Designing a nanobody against a Lentibacillus RpiR-type protein

The target is a protein from Lentibacillus sp. CBA3610 that contains an RpiR-type helix-turn-helix domain. The sequence used here may be just one domain of it.

Target sequence: MDVVNHFNDNTINLTVLMEQYKNTFTKSEQKLYNYITNNFEQIVYQSLTEIAIDCQVGEATVLRFCRKLGYKGYQEFKLALARELLVREKKRQ

Starting nanobody, 115 residues: QVQLQESGGGLVQPGGSLRLSCAASGSISSIYVSGWYRQPPGKQREWVATILKEGPTDYADSVKGRFAISRDNAKNTVYLQMNDLKPEDTAVYYCNAVWSGRFSWGQGTQVTVSS

This is the structural model for those sequences.
């Protein structure tokens, strides 16, 4: 019935990836992790600068966080988050 | 609410090309995120491609190098150019999009790749 529940997705889930790295985060990276997990649906609307301001961290910290997770930068991280958001929105309904 | 409408599907021979369109109707601000998904016969819907408003794109490994997602912000339309089509690309193709905290799926368009 709900086709979203039958998605065949062989790409690693961003939420799972962040949880795997959770114990490696610095204090500043932990602030960013907490912000993302509590505001997951809002990140797709935010620039690098906006997320850095809201998390009270430097832009360099946001970039290092993305690279620690294996992304080339914020844009690649944001693509992965956006993909997961589109799947999540269907499941929540 | 903004509605999404796919078009451009059809029957094509292996090695051929098709261009799918996903048009958003309604007086609404720019699409922030859009994607293409497909449901092959008897299988689950699977991700194909994603595009951000800022331009970055990503693709499933199975279509990388053959498919290209793009957008025309003036028309609020997202495209999927499909080249070098193969029988395994046969599916109903769906677009979706997020704008201003809202989310929608299109109705789907059939793509059939057969000799």
């Amino acid at each position: 019935m709900d086709v979203v529940n039958h998605f065949n997705d062989n790409t690693i889930n961003l939420t799972v990836l962040m949880e795997q790295y959770k114990n490696t985060f610095t204090k500043s990276e932990q602030k960013l992790y907490n912000y993302i997990t509590n505001n997951f649906e809002q990140i797709v609307y935010q620039s690098l600068t906006e997320i850095a301001i809201d998390c009270q961290v430097g832009e360099a910290t946001v970039l290092r966080f993305c690279r620690k997770l294996g992304y080339k930068g914020y844009q690649e991280f944001k693509l992965a988050l956006a993909r997961e958001l589109l799947v999540r929105e269907k499941k929540r309904q | 609410q903004v509605q999404l409408q796919e078009s451009g599907g059809g029957l094509v021979q292996p090695g051929g090309s098709l261009r799918l369109s996903c048009a958003a109707s309604g007086s609404i601000s720019s699409i922030y995120v859009s994607g293409w998904y497909r449901q092959p016969p008897g299988k689950q819907r699977e991700w194909v491609a994603t595009i951000l408003k800022e331009g970055p794109t990503d693709y499933a490994d199975s279509v990388k190098g053959r498919f290209a997602i793009s957008r025309d912000n003036a028309k609020n339309t997202v495209y999927l150019q499909m080249n070098d089509l193969k029988p395994e690309d046969t599916a109903v193709y769906y677009c979706n999009a997020v704008w201003s905290g809202r989310f929608s799926w299109g109705q789907g368009t059939q793509v059939t790749v057969s000799s």

The site is mostly helical, taking in target residues E41, Q42, V44 and Y45 and a stretch from Q75 to K90 that mixes leucines with charged side chains. Loop residues V4 to N8 and Q93 complete it. Numbering runs sequentially along each chain, without an antibody numbering scheme.

Nothing here was tested at the bench: the structures and all effects on binding are a model's predictions. Each variant makes changes to the nanobody and is compared with the parent, the best design up to that point.

What happens when the starting nanobody receives L52M+G101S?

Result: The variant falls far behind in the prediction and cannot be placed reliably on the target. In the parent, L52 of CDR2 rests against target K78 and L79, while G101 of CDR3 hydrogen bonds through its backbone to target Y45. Methionine is more flexible than leucine, and serine restricts the backbone more than glycine, but either could be responsible. The parent stays.

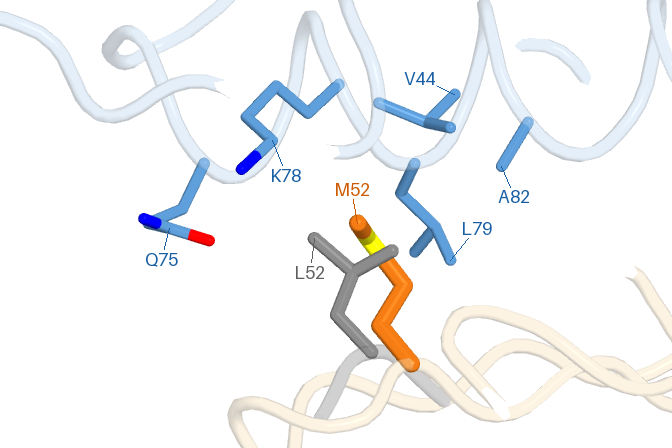
L52M near target K78 and L79, with the old side chain in gray, the new one in orange and target residues in blue. The close-ups each come from a single predicted structure, whose polar contacts are dashed; the discussion ignores those that don't recur across predictions.

How does Y32P+T57P+D58S fare?

Result: These changes are predicted to weaken binding greatly, and no dependable pose emerges. The parent's Y32, in CDR1, lies against target Y45; in CDR2, D58 meets target L79 and T57 grazes it. Proline constrains the backbone and removes its hydrogen bond donor, so the loops may be distorted, though the cause is not isolated. The changes are dropped.

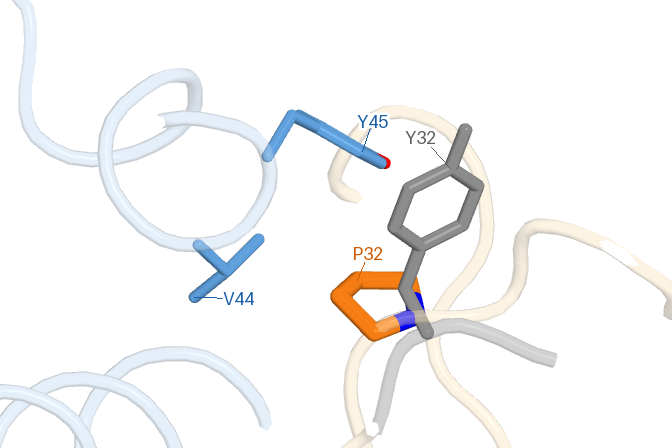
Y32P near target V44 and Y45, with the variant laid onto the parent's pose.

What does V98L+F103W do in CDR3?

Result: The modelled interface improves greatly. Binder V98 touched target Y45 and L86, whereas L98 touches only Y45. At binder position 103, phenylalanine met L86, and tryptophan extends to target L85 and E89 as well. The pose shifts, bringing binder W105 onto L86 and taking V33 off it. The broad indole ring plausibly covers this leucine-rich helix face better, although the two changes share the credit. This variant becomes the parent.

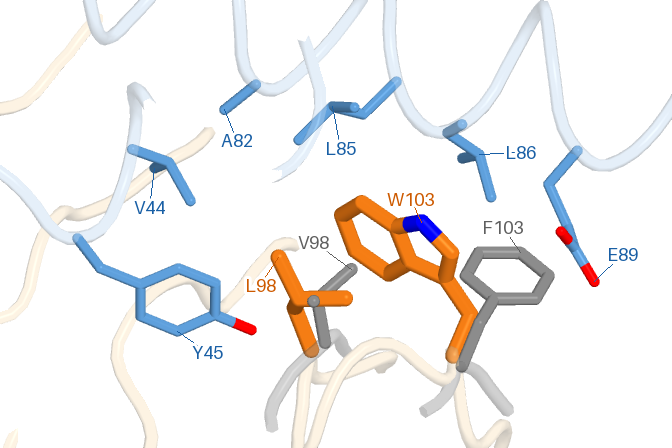
F103W and V98L beside target Y45, L85, L86 and E89.

What comes of Y32H+W99R?

Result: Predicted binding is essentially unchanged. Binder H32 leans on target Y45 as the tyrosine did, and neither tryptophan nor arginine at binder position 99 makes lasting contact. Binder V33 loses its contact with target V44 at no evident cost. A smaller ring appears adequate at position 32, and the parent is retained.

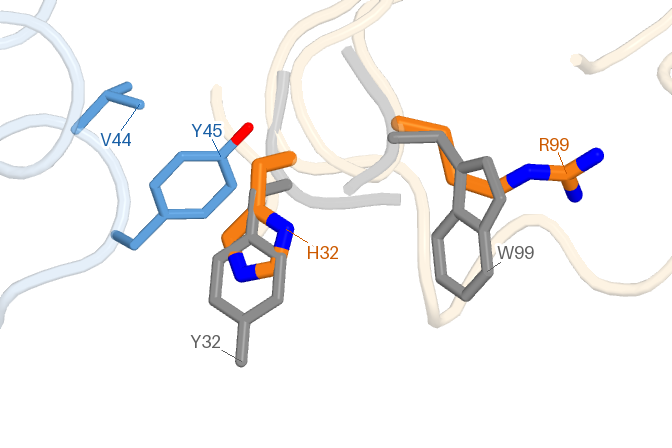
Y32H and W99R with target V44 and Y45.

And S100D+G101Y?

Result: The variant comes out level with the parent in the prediction. Binder S100 had no steady partner, and D100 only brushes target Y45. Binder Y101 keeps the glycine's backbone hydrogen bond to Y45 and lays its ring against target E41 and Y45. That extra contact brings no net gain here, and neither change is kept.

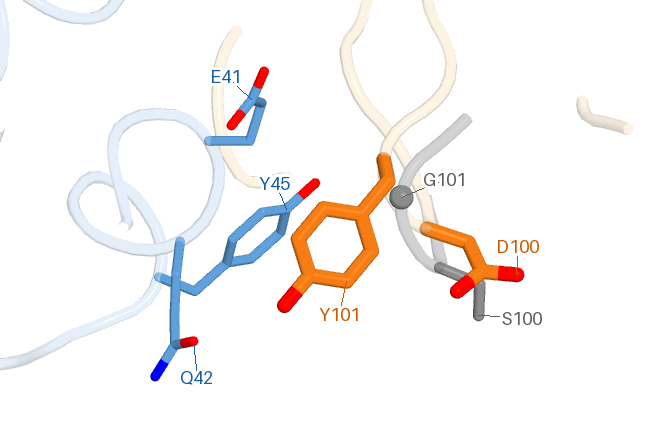
G101Y and S100D near target E41, Q42 and Y45.

How does Y32H+S34A+G101Y compare?

Result: The modelled interface is about as good as before. Binder H32 stays against target Y45, and binder position 34 has no steady contact as serine or alanine. Binder Y101 again adds contact with target E41 and Y45 while preserving the backbone bond. The tyrosine seems to be accommodated without lifting this design, so the parent stands.

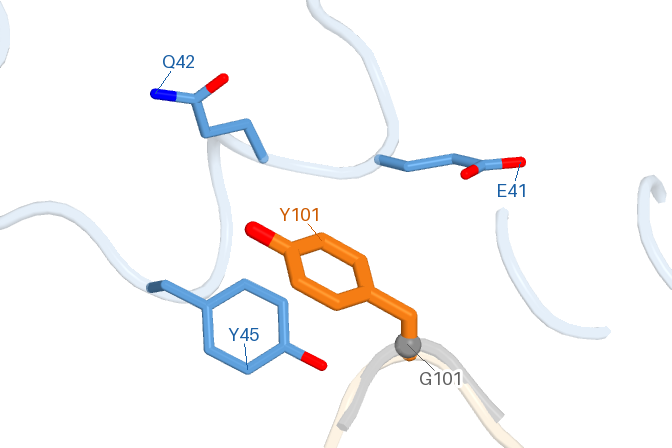
G101Y beside target E41, Q42 and Y45.

What is the effect of T50W+W103M?

Result: The prediction puts this variant far behind, with no trustworthy placement on the target. The parent's small T50 sits against target L79, where tryptophan may be too bulky. Methionine at binder position 103 gives up the flat ring that covered target L85, L86 and E89. Either could explain the loss, and both are discarded.

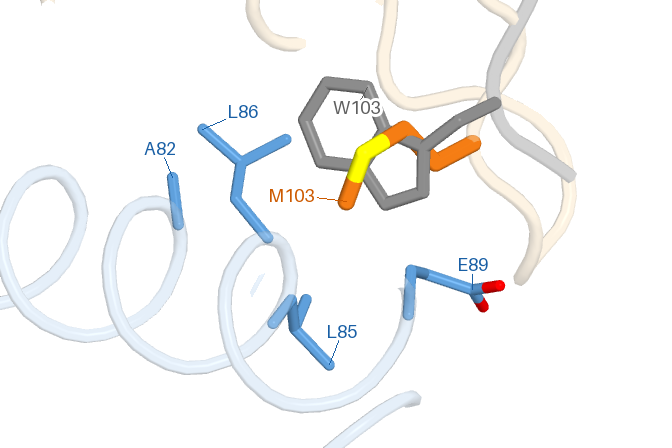
W103M with target A82, L85, L86 and E89.

Where does Y32H+W103F land?

Result: The pair is predicted to weaken binding substantially. Binder H32 keeps target Y45 and adds V44, while binder F103 keeps target L86 and E89 but loses L85. Around them, binder Y37 and W105 leave L86, V33 and N96 settle onto it, and L98 reaches L85. Since Y32H appeared in two neutral variants, the smaller ring at 103 is the likelier cause. The parent remains.

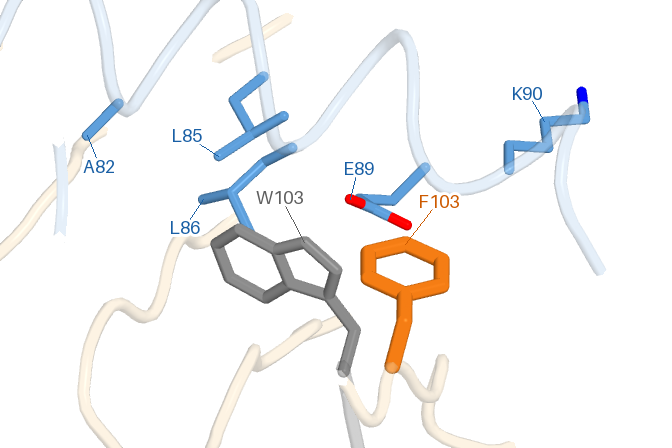
W103F beside target L85, L86 and E89.

What about T50Y+L98Y?

Result: The modelled interface deteriorates sharply, leaving no credible pose. The parent's T50 contacts target L79, and its L98 contacts target Y45. Both give way to larger, rigid rings that may crowd the interface. This is another large loss involving an aromatic residue at binder position 50, though again it has a companion change. Neither is kept.

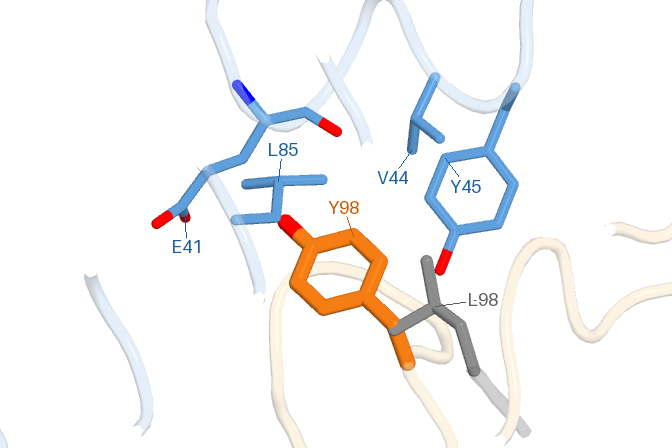
L98Y near target E41, V44, Y45 and L85.

How does the design respond to P56Y+G101D?

Result: Predicted binding holds roughly steady. Binder P56 touched target Q75 and L79; Y56 keeps only Q75, which binder E54 now also meets. Binder D101 preserves the backbone hydrogen bond to target Y45, a bond that needs no particular side chain. Both positions seem to allow some variety, and the parent is unchanged.

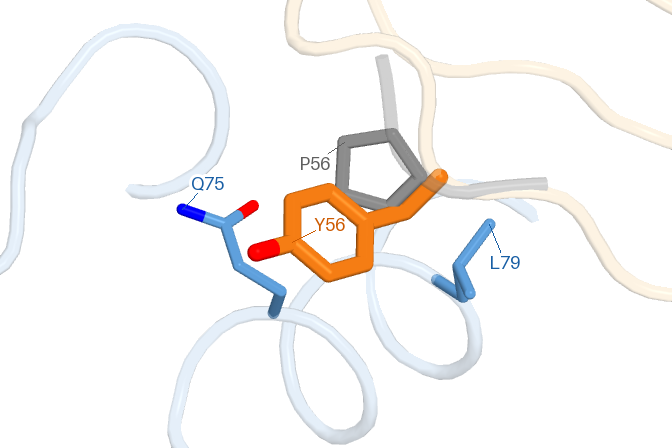
P56Y with target Q75 and L79.

What follows from N96W+W99R+G101Y?

Result: This variant comes out ahead in the prediction. Binder N96 only grazed target L86, while W96 rests against it. Binder R99 skims target Y45, and Y101 spreads over target E41, Q42 and Y45 with the backbone bond intact. In the framework, binder Y37 trades target L86 for contact and a hydrogen bond with K90, and binder R45 gains target F7. Binder L52 loses target K78.

W99R and G101Y each appeared in neutral variants, which suggests that a hydrophobic ring at 96 suits the exposed leucine, but the changes may work together. All three are carried into the new parent.

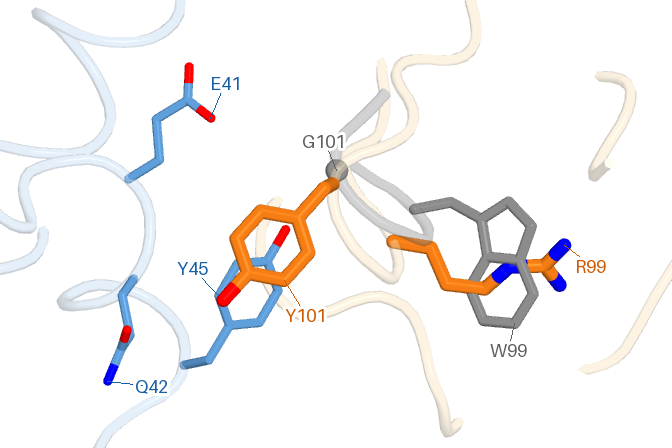
G101Y and W99R beside target E41, Q42 and Y45.

What happens with L98V+Y101G+W103F, which restores three starting residues?

Result: Binding is predicted to weaken markedly. The shorter binder V98 hardly reaches target Y45. Binder G101 keeps the backbone bond to Y45, and S100 adds one, but the ring contacts with target E41, Q42 and Y45 disappear. Binder Y37 and R45 both lose target K90. Binder F103 still meets target L85, L86 and E89, so any advantage of tryptophan goes beyond which residues it touches. The larger side chains seem to matter as a group, and the parent keeps them.

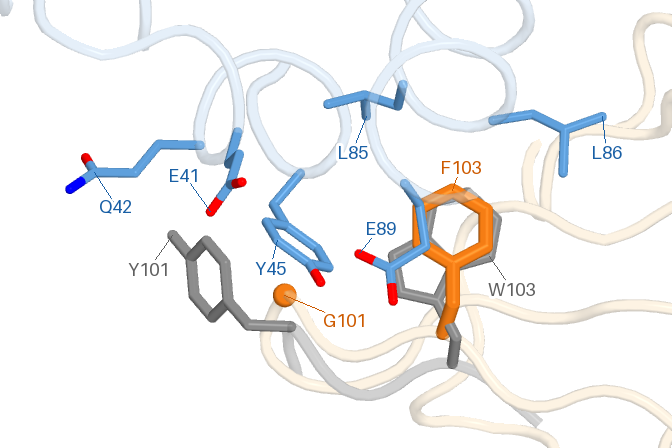
W103F and Y101G with target E41, Q42, Y45, L85, L86 and E89.

What does T57R+D58L do in CDR2?

Result: In the prediction, the variant trails by a wide margin. Binder R57 skims target L79 as threonine did, L58 lies against it as aspartate did, and binder L52 regains target K78. These contacts do not explain the loss. The pair does make the loop more positive near a helix carrying target K78 and R83, which might be unfavorable. It is not adopted.

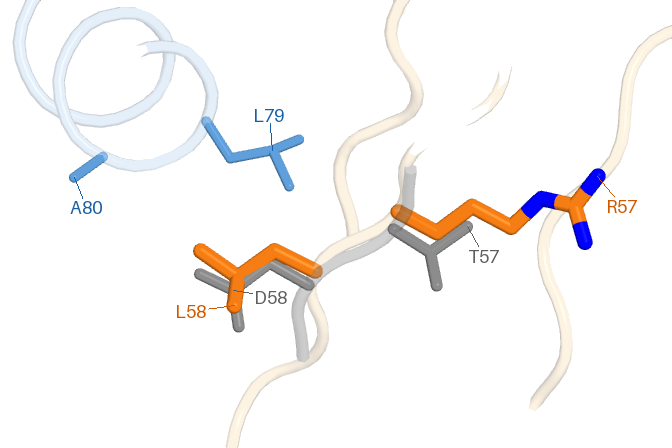
D58L and T57R near target L79 and A80.

How does L52Y+Y101M turn out?

Result: The modelled interface deteriorates severely, and the nanobody finds no convincing position. The parent's L52 lies on target L79, and its Y101 covers target E41, Q42 and Y45. Binder position 101 has taken quite different residues in neutral variants, whereas both replacements of L52 accompany a lost pose. That casts suspicion on position 52 without proving it. The parent stays.

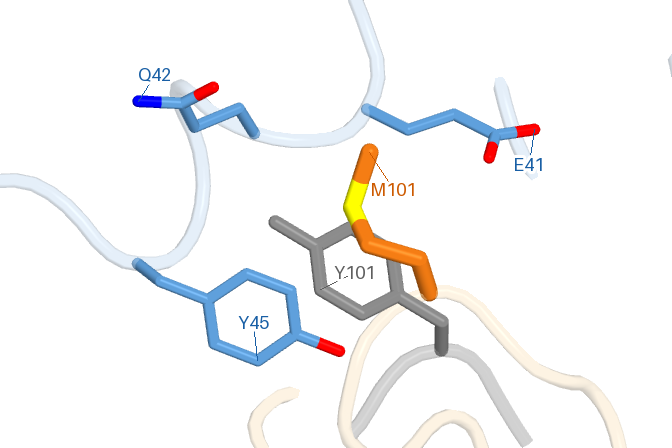
Y101M beside target E41, Q42 and Y45.

What is the outcome of Y101D+W103V?

Result: These changes are predicted to weaken binding considerably. Binder D101 loses the ring contacts and the backbone bond to target Y45, and its negative charge sits near target E41. Binder V103 retains target L86 and E89 but not L85. The pose shifts, moving binder Y37 from target K90 to L86 and binder R45 off target F7. Aspartate at 101 was tolerated in an earlier parent, so repulsion alone is an incomplete explanation, and losing the tryptophan probably contributes. Both changes are dropped.

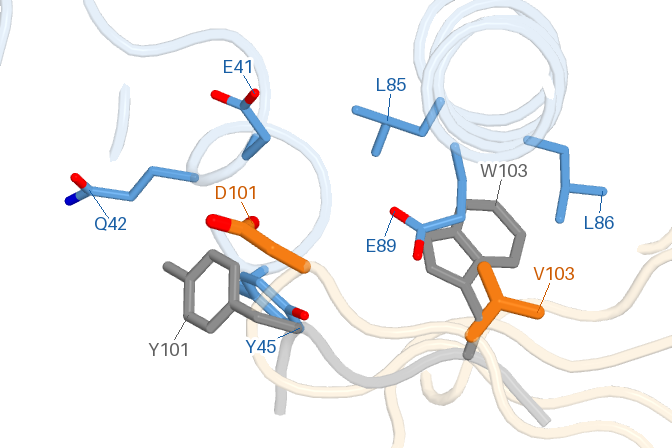
Y101D and W103V with target E41, Y45, L85, L86 and E89.

How does Y32L+L98N+Y101W fare?

Result: It comes out well behind in the prediction. Binder L32 still touches target Y45, and W101 reproduces the tyrosine's contacts and backbone bond. Binder N98 replaces leucine's nonpolar contact with a hydrogen bond to Y45. That bond may not repay the cost of taking a polar group out of water, but the lost ring at 32 or added bulk at 101 could also matter. The parent is retained.

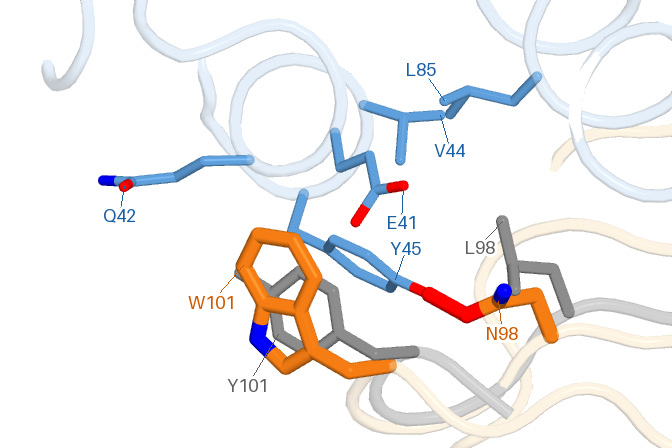
Y101W and L98N near target E41, Q42, V44 and Y45.

The best design overall is the starting nanobody with N96W+V98L+W99R+G101Y+F103W, all in CDR3. It is far ahead of the start in the prediction, and its interface is modelled with confidence.

Final sequence: QVQLQESGGGLVQPGGSLRLSCAASGSISSIYVSGWYRQPPGKQREWVATILKEGPTDYADSVKGRFAISRDNAKNTVYLQMNDLKPEDTAVYYCWALRSYRWSWGQGTQVTVSS

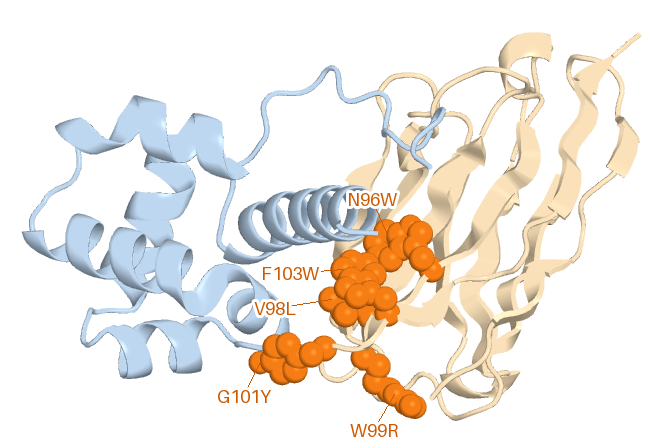
The whole final complex, with the target in pale blue, the binder in pale orange and the side chains that differ from the start as orange spheres.

What does this target want from a binder?

The predictions favor broad hydrophobic side chains over the helix face at target L85, L86 and E89. Tryptophan at binder position 103 has the best support, with W96 also covering L86. Around target Y45, they favor leucine at binder position 98, a ring at 32 and a backbone hydrogen bond from 101, where tyrosine adds contact with target E41 and Q42. Binder position 99 appears permissive.

Elsewhere, the favored design keeps binder T50, L52 and D58 against target L79 and a salt bridge from binder E54 to target K78. The framework takes part too, with binder Y37 and R45 meeting target F7 and K90, and binder W47 meeting target R83.

The predictions argue against a smaller residue at binder position 103, bulky rings at 50, replacing L52, and tyrosine or asparagine at 98. They also disfavor the variant with prolines at 32 and 57 and the one that makes 57 and 58 more positive. Every variant combines changes, so each of these preferences is an inference.